# Mutating a minibinder against a phycobilisome protein

The target was a phycobilisome protein from Cyanophyceae.

Target sequence: MTQLSETVKELIAKARIVSFTEWEQSHPKAAIAIFQAADDAGRYLSDEDLMQIQNLSPDNSAFIPVAQCLRDRAAEIVDEAREQVLATYPEIVQPGGGLYPPERAQACWRDFWHFLCCITYGIAASHTSYTSSTGLHHMNLLYQELQVPLDAMVLGLKSIKAASLKRCEPNQQEALTPYFDHLISKLAAFQ

Starting binder sequence: MTAEEKLEYFEKAIKKTKTKEEFYKQMSELMNKFGEDALFDVKLDEEVVEEARKEGVPLGEMPPKTVEDALKLLKFLKKVAKEEPEKFER

Co-folded model of the target and the binder:
Amino acid sequence: MTQLSETVKELIAKARIVSFTEWEQSHPKAAIAIFQAADDAGRYLSDEDLMQIQNLSPDNSAFIPVAQCLRDRAAEIVDEAREQVLATYPEIVQPGGGLYPPERAQACWRDFWHFLCCITYGIAASHTSYTSSTGLHHMNLLYQELQVPLDAMVLGLKSIKAASLKRCEPNQQEALTPYFDHLISKLAAFQ
Amino acid sequence: MTAEEKLEYFEKAIKKTKTKEEFYKQMSELMNKFGEDALFDVKLDEEVVEEARKEGVPLGEMPPKTVEDALKLLKFLKKVAKEEPEKFER
Repeated sequence: MTQLSETVKELIAKARIVSFTEWEQSHPKAAIAIFQAADDAGRYLSDEDLMQIQNLSPDNSAFIPVAQCLRDRAAEIVDEAREQVLATYPEIVQPGGGLYPPERAQACWRDFWHFLCCITYGIAASHTSYTSSTGLHHMNLLYQELQVPLDAMVLGLKSIKAASLKRCEPNQQEALTPYFDHLISKLAAFQ
Repeated sequence: MTAEEKLEYFEKAIKKTKTKEEFYKQMSELMNKFGEDALFDVKLDEEVVEEARKEGVPLGEMPPKTVEDALKLLKFLKKVAKEEPEKFER
């Protein structure tokens, strides 16, 4: 299965995880535009982005150092999440498994990288509601169409949470938990 | 940038790393620099997978855990990009 159907291509285009619509009540438009540009490019916030966001929205910037740290440690965090998924589901990458052939596994680990990216937007903005209900609806349909192994993706997010939080100051872990739990609960509700 | 040029950029950057912390930081920066158009858009059909298996290349591992594994992967992908550039088209 090397060719994606037109239905799958349309679902991919519509499955945008993030929405900043709820942020208009609490954040300047110029700060939201920085987040929007990063999400449109599929990238983490740069040092320049984070500095500008802090200058534009200082009352919402308490966790910007955390977003910077998790961005800079993203490869390590994703590697730990991958290890946990493979330890729990060792057959998942073998013939017959939900992450076989290897391009499905590669896409899964890339999705973990992207999940963390989305979470860092919420953290950088101090706003736990960073997801699109419409985008997640299409992502659910995409997961059904491609038979994505949902249990593995949810474990991956939980593992991203654990790996991320242990790299944060102990006194910040409780306050940071909702940013991870937001996305975890949304994916856990997929059918 | 072409796929081969991106892969050469990655290889040069990874070769300079001296610690595991530097390796992970560099991998994170490189993955972020190229966004969702990262070097991992290669088409992994059965032919590519079998060739990688014969050469001991750790396909399906991203990010690679070690400099050695990253360089094996990058060397293999550079070969594919040069010899079969259509595998890097979406």

Nothing here was measured; every structure and outcome came from computational prediction.

1. The first variant changed binder aspartate 37 to asparagine, leucine 44 to methionine and glutamate 61 to glutamine. It far outperformed the starting design in silico and became the incumbent, the basis for further mutations. Gln61 settled against target Arg82, which the glutamate had only grazed, and binder Leu39 picked up target Arg110. Met44 kept the leucine's contacts with target Pro102 and Glu103, while position 37 still had no lasting partner. The closer fit to the arginines may have helped, but no single mutation could be credited.

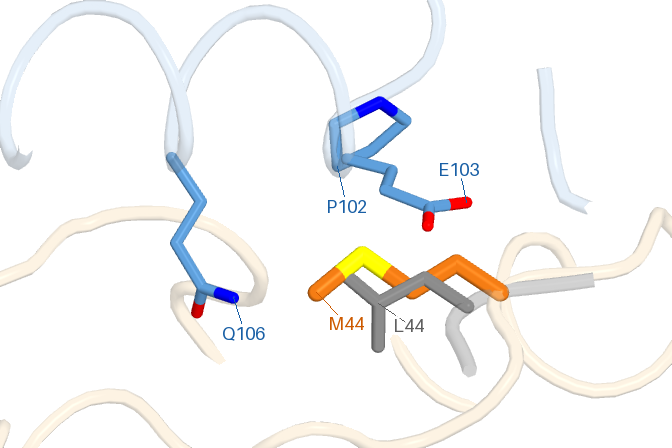
Leucine 44 to methionine, with the old side chain gray, the new one orange, and target Pro102, Glu103 and Gln106 blue. These views use one predicted model apiece and draw its polar contacts as dashes; the description keeps to bonds found in a majority of the models.

2. With methionine 27 changed to leucine and asparagine 32 to phenylalanine, predicted affinity fell sharply. Both sat in the binder's second helix, where Leu27 still met target Ala75. Phe32 lay against target Tyr44, Arg71 and Asp72, but its ring could not reproduce the asparagine's hydrogen bond to the Tyr44 backbone. That bond was perhaps worth more than the added surface.

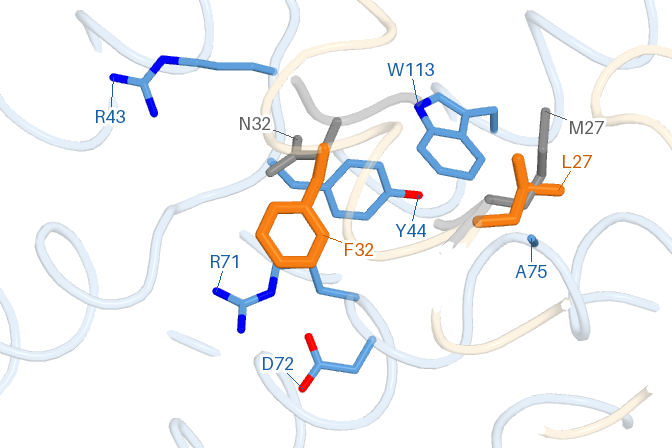
Asparagine 32 to phenylalanine and methionine 27 to leucine, near target Tyr44, Arg71, Asp72 and Ala75.

3. Mutating tyrosine 24 to arginine, leucine 59 to arginine and lysine 65 to alanine left the variant far behind in the prediction. It could not be placed reliably on the target. Tyr24 had covered target Ala75 and Glu76 and hydrogen-bonded to Asp79, whereas the other two residues were marginal, so losing the tyrosine was a plausible cause.

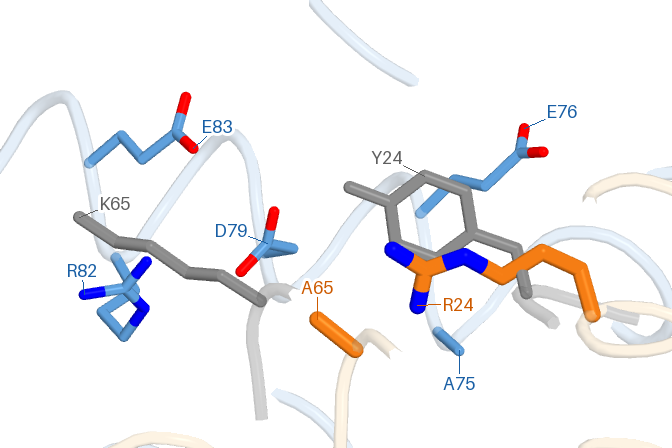
Tyrosine 24 to arginine and lysine 65 to alanine, with target Ala75, Glu76, Asp79 and Glu83.

4. A variant combining phenylalanine 40 to asparagine, leucine 59 to isoleucine and proline 64 to alanine was greatly inferior by the score. The original residues only skimmed the target, yet binder Gln61, Met62 and Pro63 all lost interactions with target Arg82. Because proline restricts the backbone, Pro64 may have held this loop in shape.

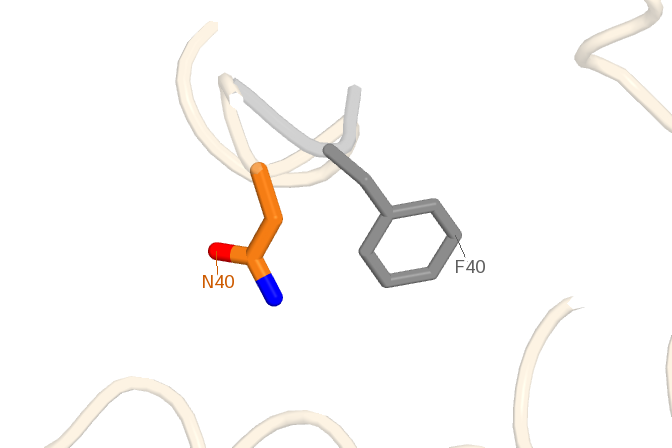
Phenylalanine 40 to asparagine, with no target residue near enough to draw.

5. Glycine 35 to histidine, phenylalanine 40 to leucine and lysine 43 to glutamine gave a design expected to be a much weaker binder. Leu40 reached target Arg110, and Gln43 hydrogen-bonded to target Gln106. However, His35 found no stable partner, and binder Met44 left target Pro102 and Glu103. The new contacts apparently did not repay the disturbance around the third helix.

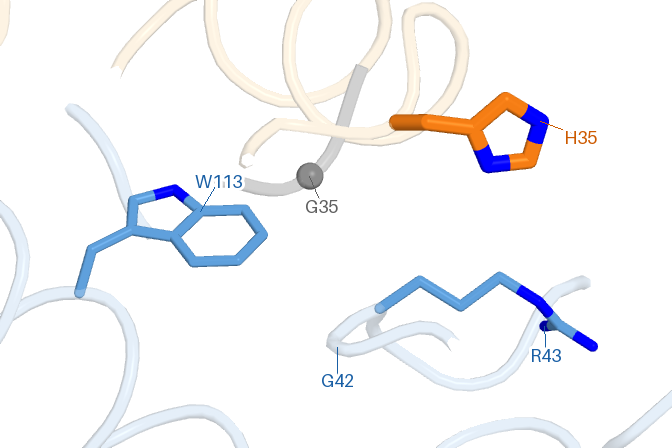
Glycine 35 to histidine, beside target Gly42, Arg43 and Trp113.

6. The next variant carried asparagine 32 to serine, leucine 39 to phenylalanine and methionine 44 to glutamate, and it heavily underperformed in silico. No dependable binding arrangement emerged, leaving only the old contacts to reason from. Serine may have been too short to reach the backbone of target Tyr44, and Glu44 would have put a negative charge beside target Glu103. The change at 39 also replaced a residue that had rested on target Gln106 and Arg110.

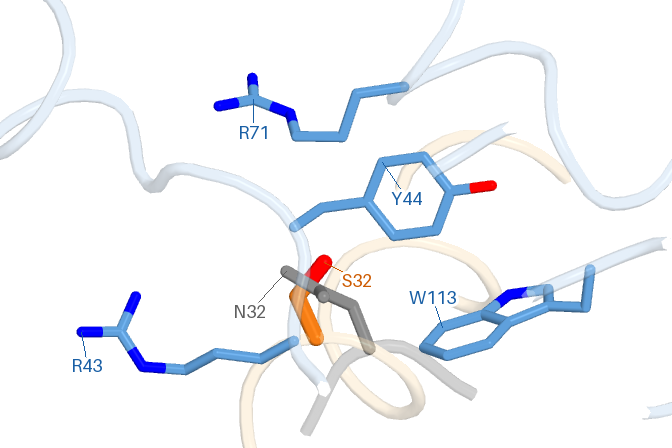
Asparagine 32 to serine, with target Arg43, Tyr44, Arg71 and Trp113.

7. When phenylalanine 40 went to tyrosine and glycine 60 to asparagine, predicted affinity fell steeply. Tyr40 engaged target Gln106 more closely, and Asn60 preserved the backbone hydrogen bond to target Trp109. These local contacts did not explain the result. Elsewhere, binder Leu39 left target Arg110, and binder Met62 lost its bond to target Arg82.

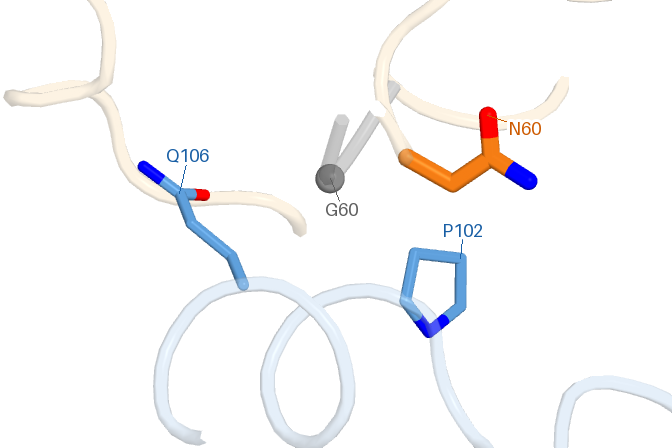
Glycine 60 to asparagine, near target Pro102 and Gln106.

8. The pairing of tyrosine 24 to methionine with leucine 59 to histidine came out far behind in the prediction. Lacking the ring and hydroxyl, Met24 retained target Glu76 but gave up Ala75 and the hydrogen bond to Asp79. His59 made no persistent contact. The whole binder shifted, suggesting that the tyrosine had helped to position it.

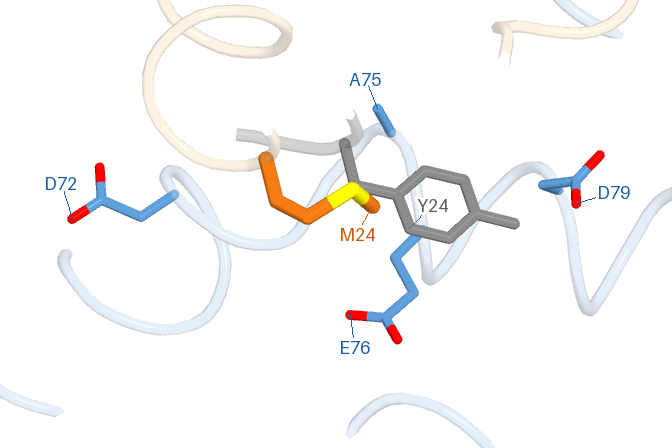
Tyrosine 24 to methionine, with target Asp72, Ala75, Glu76 and Asp79.

9. Changing serine 28 to glutamate and glycine 60 to serine made the design far inferior by the score, and its placement became uncertain. Ser28 had hydrogen-bonded to the target backbone at Asp72, Ala74 and Ala75. A glutamate there would be longer, unable to donate those bonds and probably repelled by Asp72. Losing Gly60, whose backbone bonded to target Trp109, could also have strained the loop.

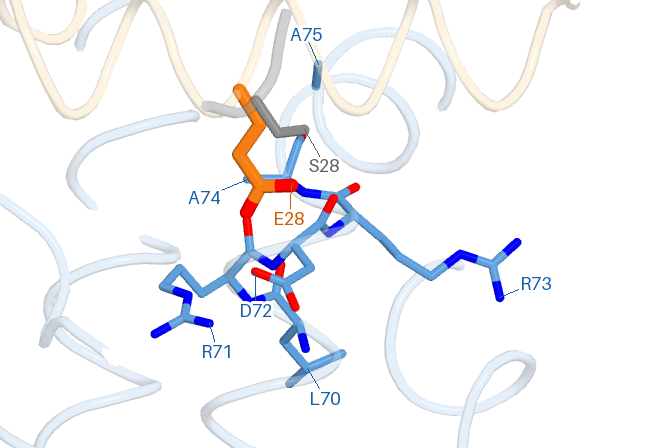
Serine 28 to glutamate, overlaid on the earlier design's pose, with target Asp72, Ala74 and Ala75.

10. With lysine 43 changed to leucine and methionine 62 to phenylalanine, predicted affinity rose, and this variant became the incumbent. Position 43 moved from target Thr2 to Gln106, and the backbone hydrogen bond at 62 switched from target Arg82 to Gln106. Binder Glu36 also gained a backbone bond to target Gly42, while binder Met44 and Val49 left target Pro102. The benefit may have come from this broader reseating, though the two mutations were not tested separately.

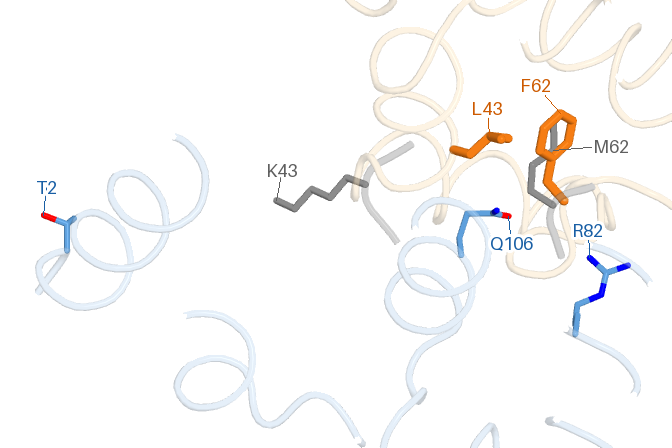
Methionine 62 to phenylalanine and lysine 43 to leucine, with target Thr2, Arg82 and Gln106.

11. A variant with lysine 6 to histidine, phenylalanine 40 to lysine and valine 49 to isoleucine underperformed the new incumbent in silico. His6 relieved a close approach of like charges at target Arg43, and Ile49 stayed against target Glu103. Lys40, however, lost the ring's contact with target Trp113 and brought a positive charge to target Arg110, which plausibly outweighed that relief.

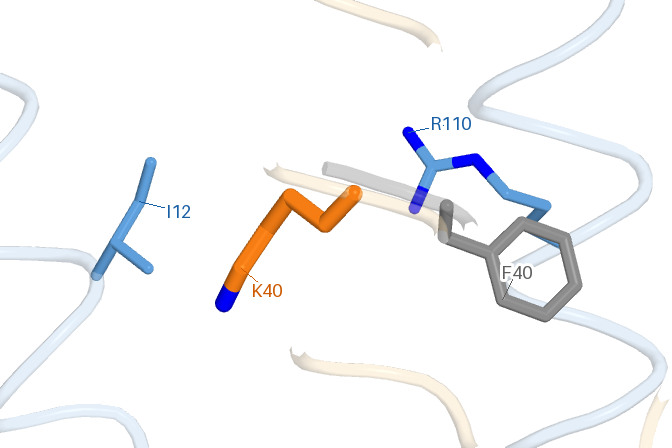
Phenylalanine 40 to lysine, with the old binder overlaid on the new pose, near target Ile12 and Arg110.

12. After mutation of tyrosine 24 to asparagine and glycine 35 to leucine, the design was expected to bind far more weakly. Leu35 gained target Trp113, but Asn24 kept only target Glu76, as methionine had. Binder Asn32 and Lys33 also lost their backbone bonds to target Arg43, perhaps because the turn after the second helix relied on glycine's flexibility.

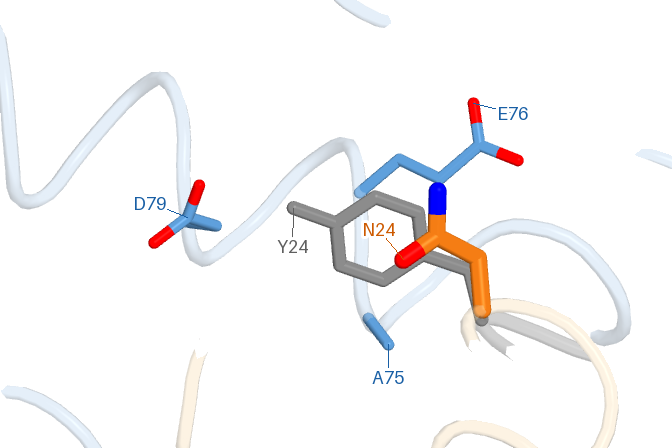
Tyrosine 24 to asparagine, beside target Ala75, Glu76 and Asp79.

13. Lysine 33 to tyrosine and phenylalanine 34 to isoleucine, at the end of the second helix, put the variant far behind in the prediction. Neither new residue held a target contact. The backbone bonds from binder positions 32 and 33 to target Arg43 disappeared, as did that from binder Glu36 to target Gly42. A new salt bridge between Glu36 and target Arg43 seemingly could not replace them.

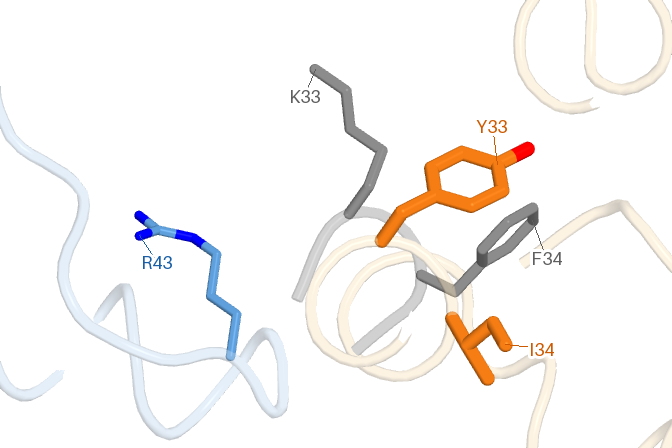
Lysine 33 to tyrosine and phenylalanine 34 to isoleucine, with target Arg43.

14. Mutating glutamate 36 to histidine and lysine 65 to phenylalanine caused a large fall in predicted affinity. His36 kept the backbone bond to target Gly42 and reached Trp113 and Cys117, but left Arg110. Phe65 spread over target Val78, Asp79 and Arg82 at the expense of the lysine's salt bridge to Glu83. A positive charge probably suited that acidic patch better than a ring.

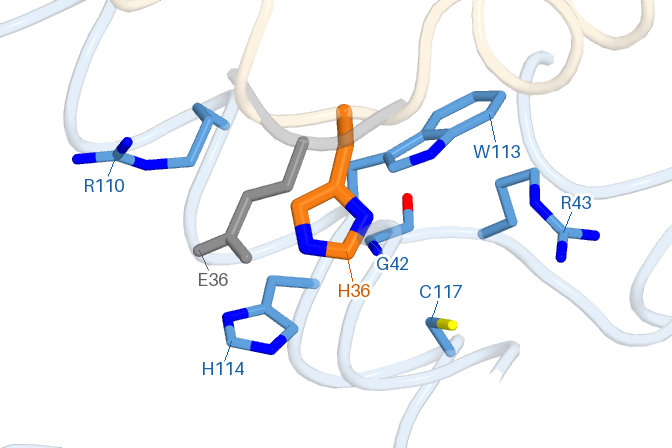
Glutamate 36 to histidine, among target Gly42, Arg110, Trp113, His114 and Cys117.

15. The combination of lysine 25 to arginine, phenylalanine 34 to tyrosine and leucine 43 to glutamine was greatly inferior by the score. Lys25 had brushed the target's acidic Asp72, whereas Arg25 approached the like-charged Arg73. Gln43 lost the leucine's contact with target Gln106, and Tyr34 had no consistent partner. Both repulsion and lost packing may have contributed.

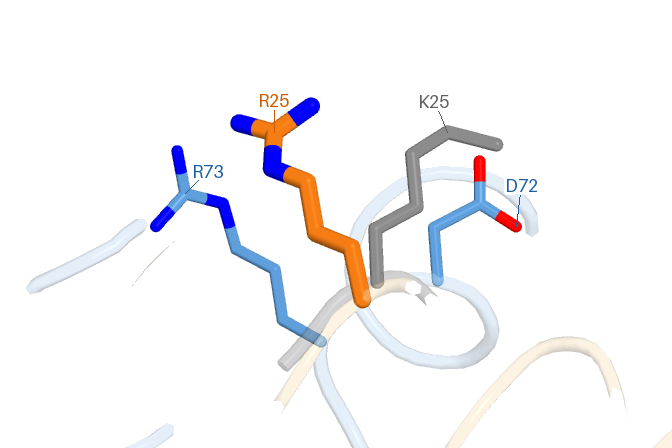
Lysine 25 to arginine, near target Asp72 and Arg73.

16. Glutamate 36 to methionine and methionine 44 to leucine left predicted affinity essentially unchanged, so the incumbent stayed. Met36 preserved the backbone bond to target Gly42 and traded Arg110 for Tyr44, Trp113 and Cys117. Leu44 retained target Gln106, Ala107 and Arg110 and added Glu103. Either both mutations were tolerated or their gains were offset by losses, such as the bond from binder Asn32 to target Tyr44.

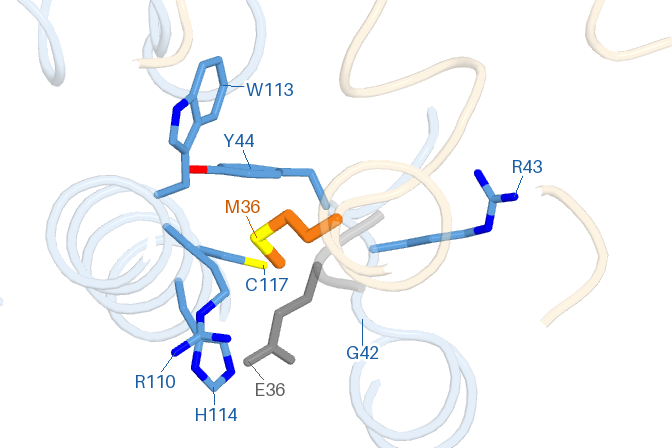
Glutamate 36 to methionine, among target Gly42, Tyr44, Trp113, His114 and Cys117.

17. A variant bearing tyrosine 24 to phenylalanine, methionine 31 to phenylalanine and phenylalanine 40 to glutamine underperformed in silico by a wide margin. Phe24 occupied the tyrosine's site but had no hydroxyl to bond with target Asp79. Phe31 lost target Ala75, and Gln40 lost target Trp113. The result fitted a role for the hydroxyl without isolating it.

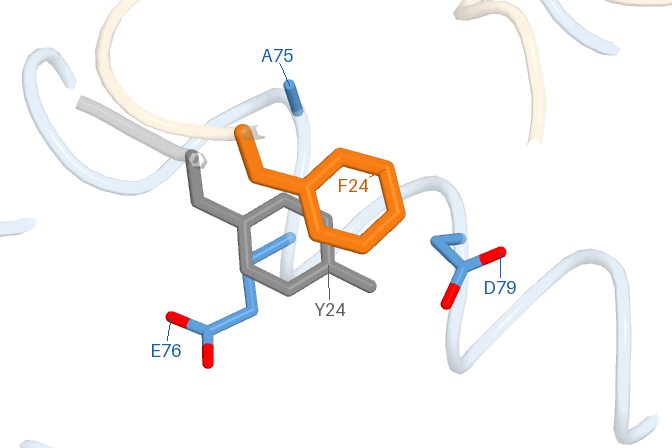
Tyrosine 24 to phenylalanine, with target Ala75, Glu76 and Asp79.

The best design overall was variant 10, which far outperformed the start in silico and had a confidently predicted interface. It carried aspartate 37 to asparagine, lysine 43 to leucine, leucine 44 to methionine, glutamate 61 to glutamine and methionine 62 to phenylalanine.

Final binder sequence: MTAEEKLEYFEKAIKKTKTKEEFYKQMSELMNKFGENALFDVLMDEEVVEEARKEGVPLGQFPPKTVEDALKLLKFLKKVAKEEPEKFER

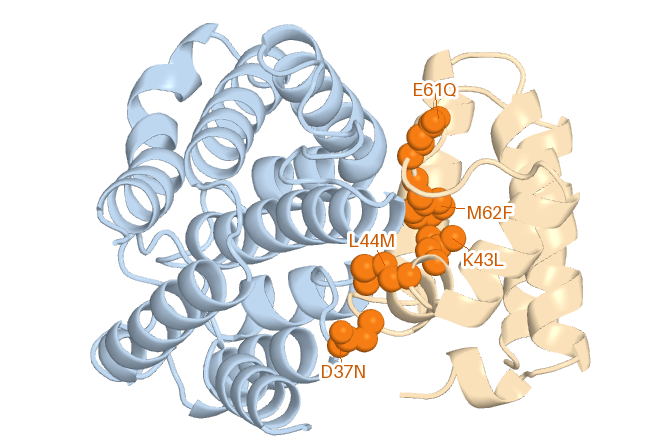
The final complex, with the target pale blue, the binder pale orange and side chains that differ from the start as orange spheres.

Since mutations always came in groups, the preferences at single positions remained inferences. On the binder's second helix, the predictions favored closely fitted hydrogen-bond donors: tyrosine at 24 for target Asp79, a small serine at 28 for the target backbone around Ala74, and asparagine at 32 for the backbone of target Tyr44. They favored hydrophobic side chains at binder positions 31, 40, 43 and 44, covering target Ala75, Trp113, Arg110 and Gln106. In the binder's loops, they favored backbone bonds from 36 to target Gly42 and from 60 through 63 to target Trp109, Arg82 and Gln106, with lysine at 65 facing target Glu83.

The predictions disfavored variants that replaced binder Tyr24 or Phe40, even conservatively, or that removed the loop residues Gly35, Leu59, Gly60 or Pro64. Variants that placed new positive side chains beside target Arg73 or Arg110 also fell behind, as did those that exchanged a hydrogen bond or salt bridge for more hydrophobic contact.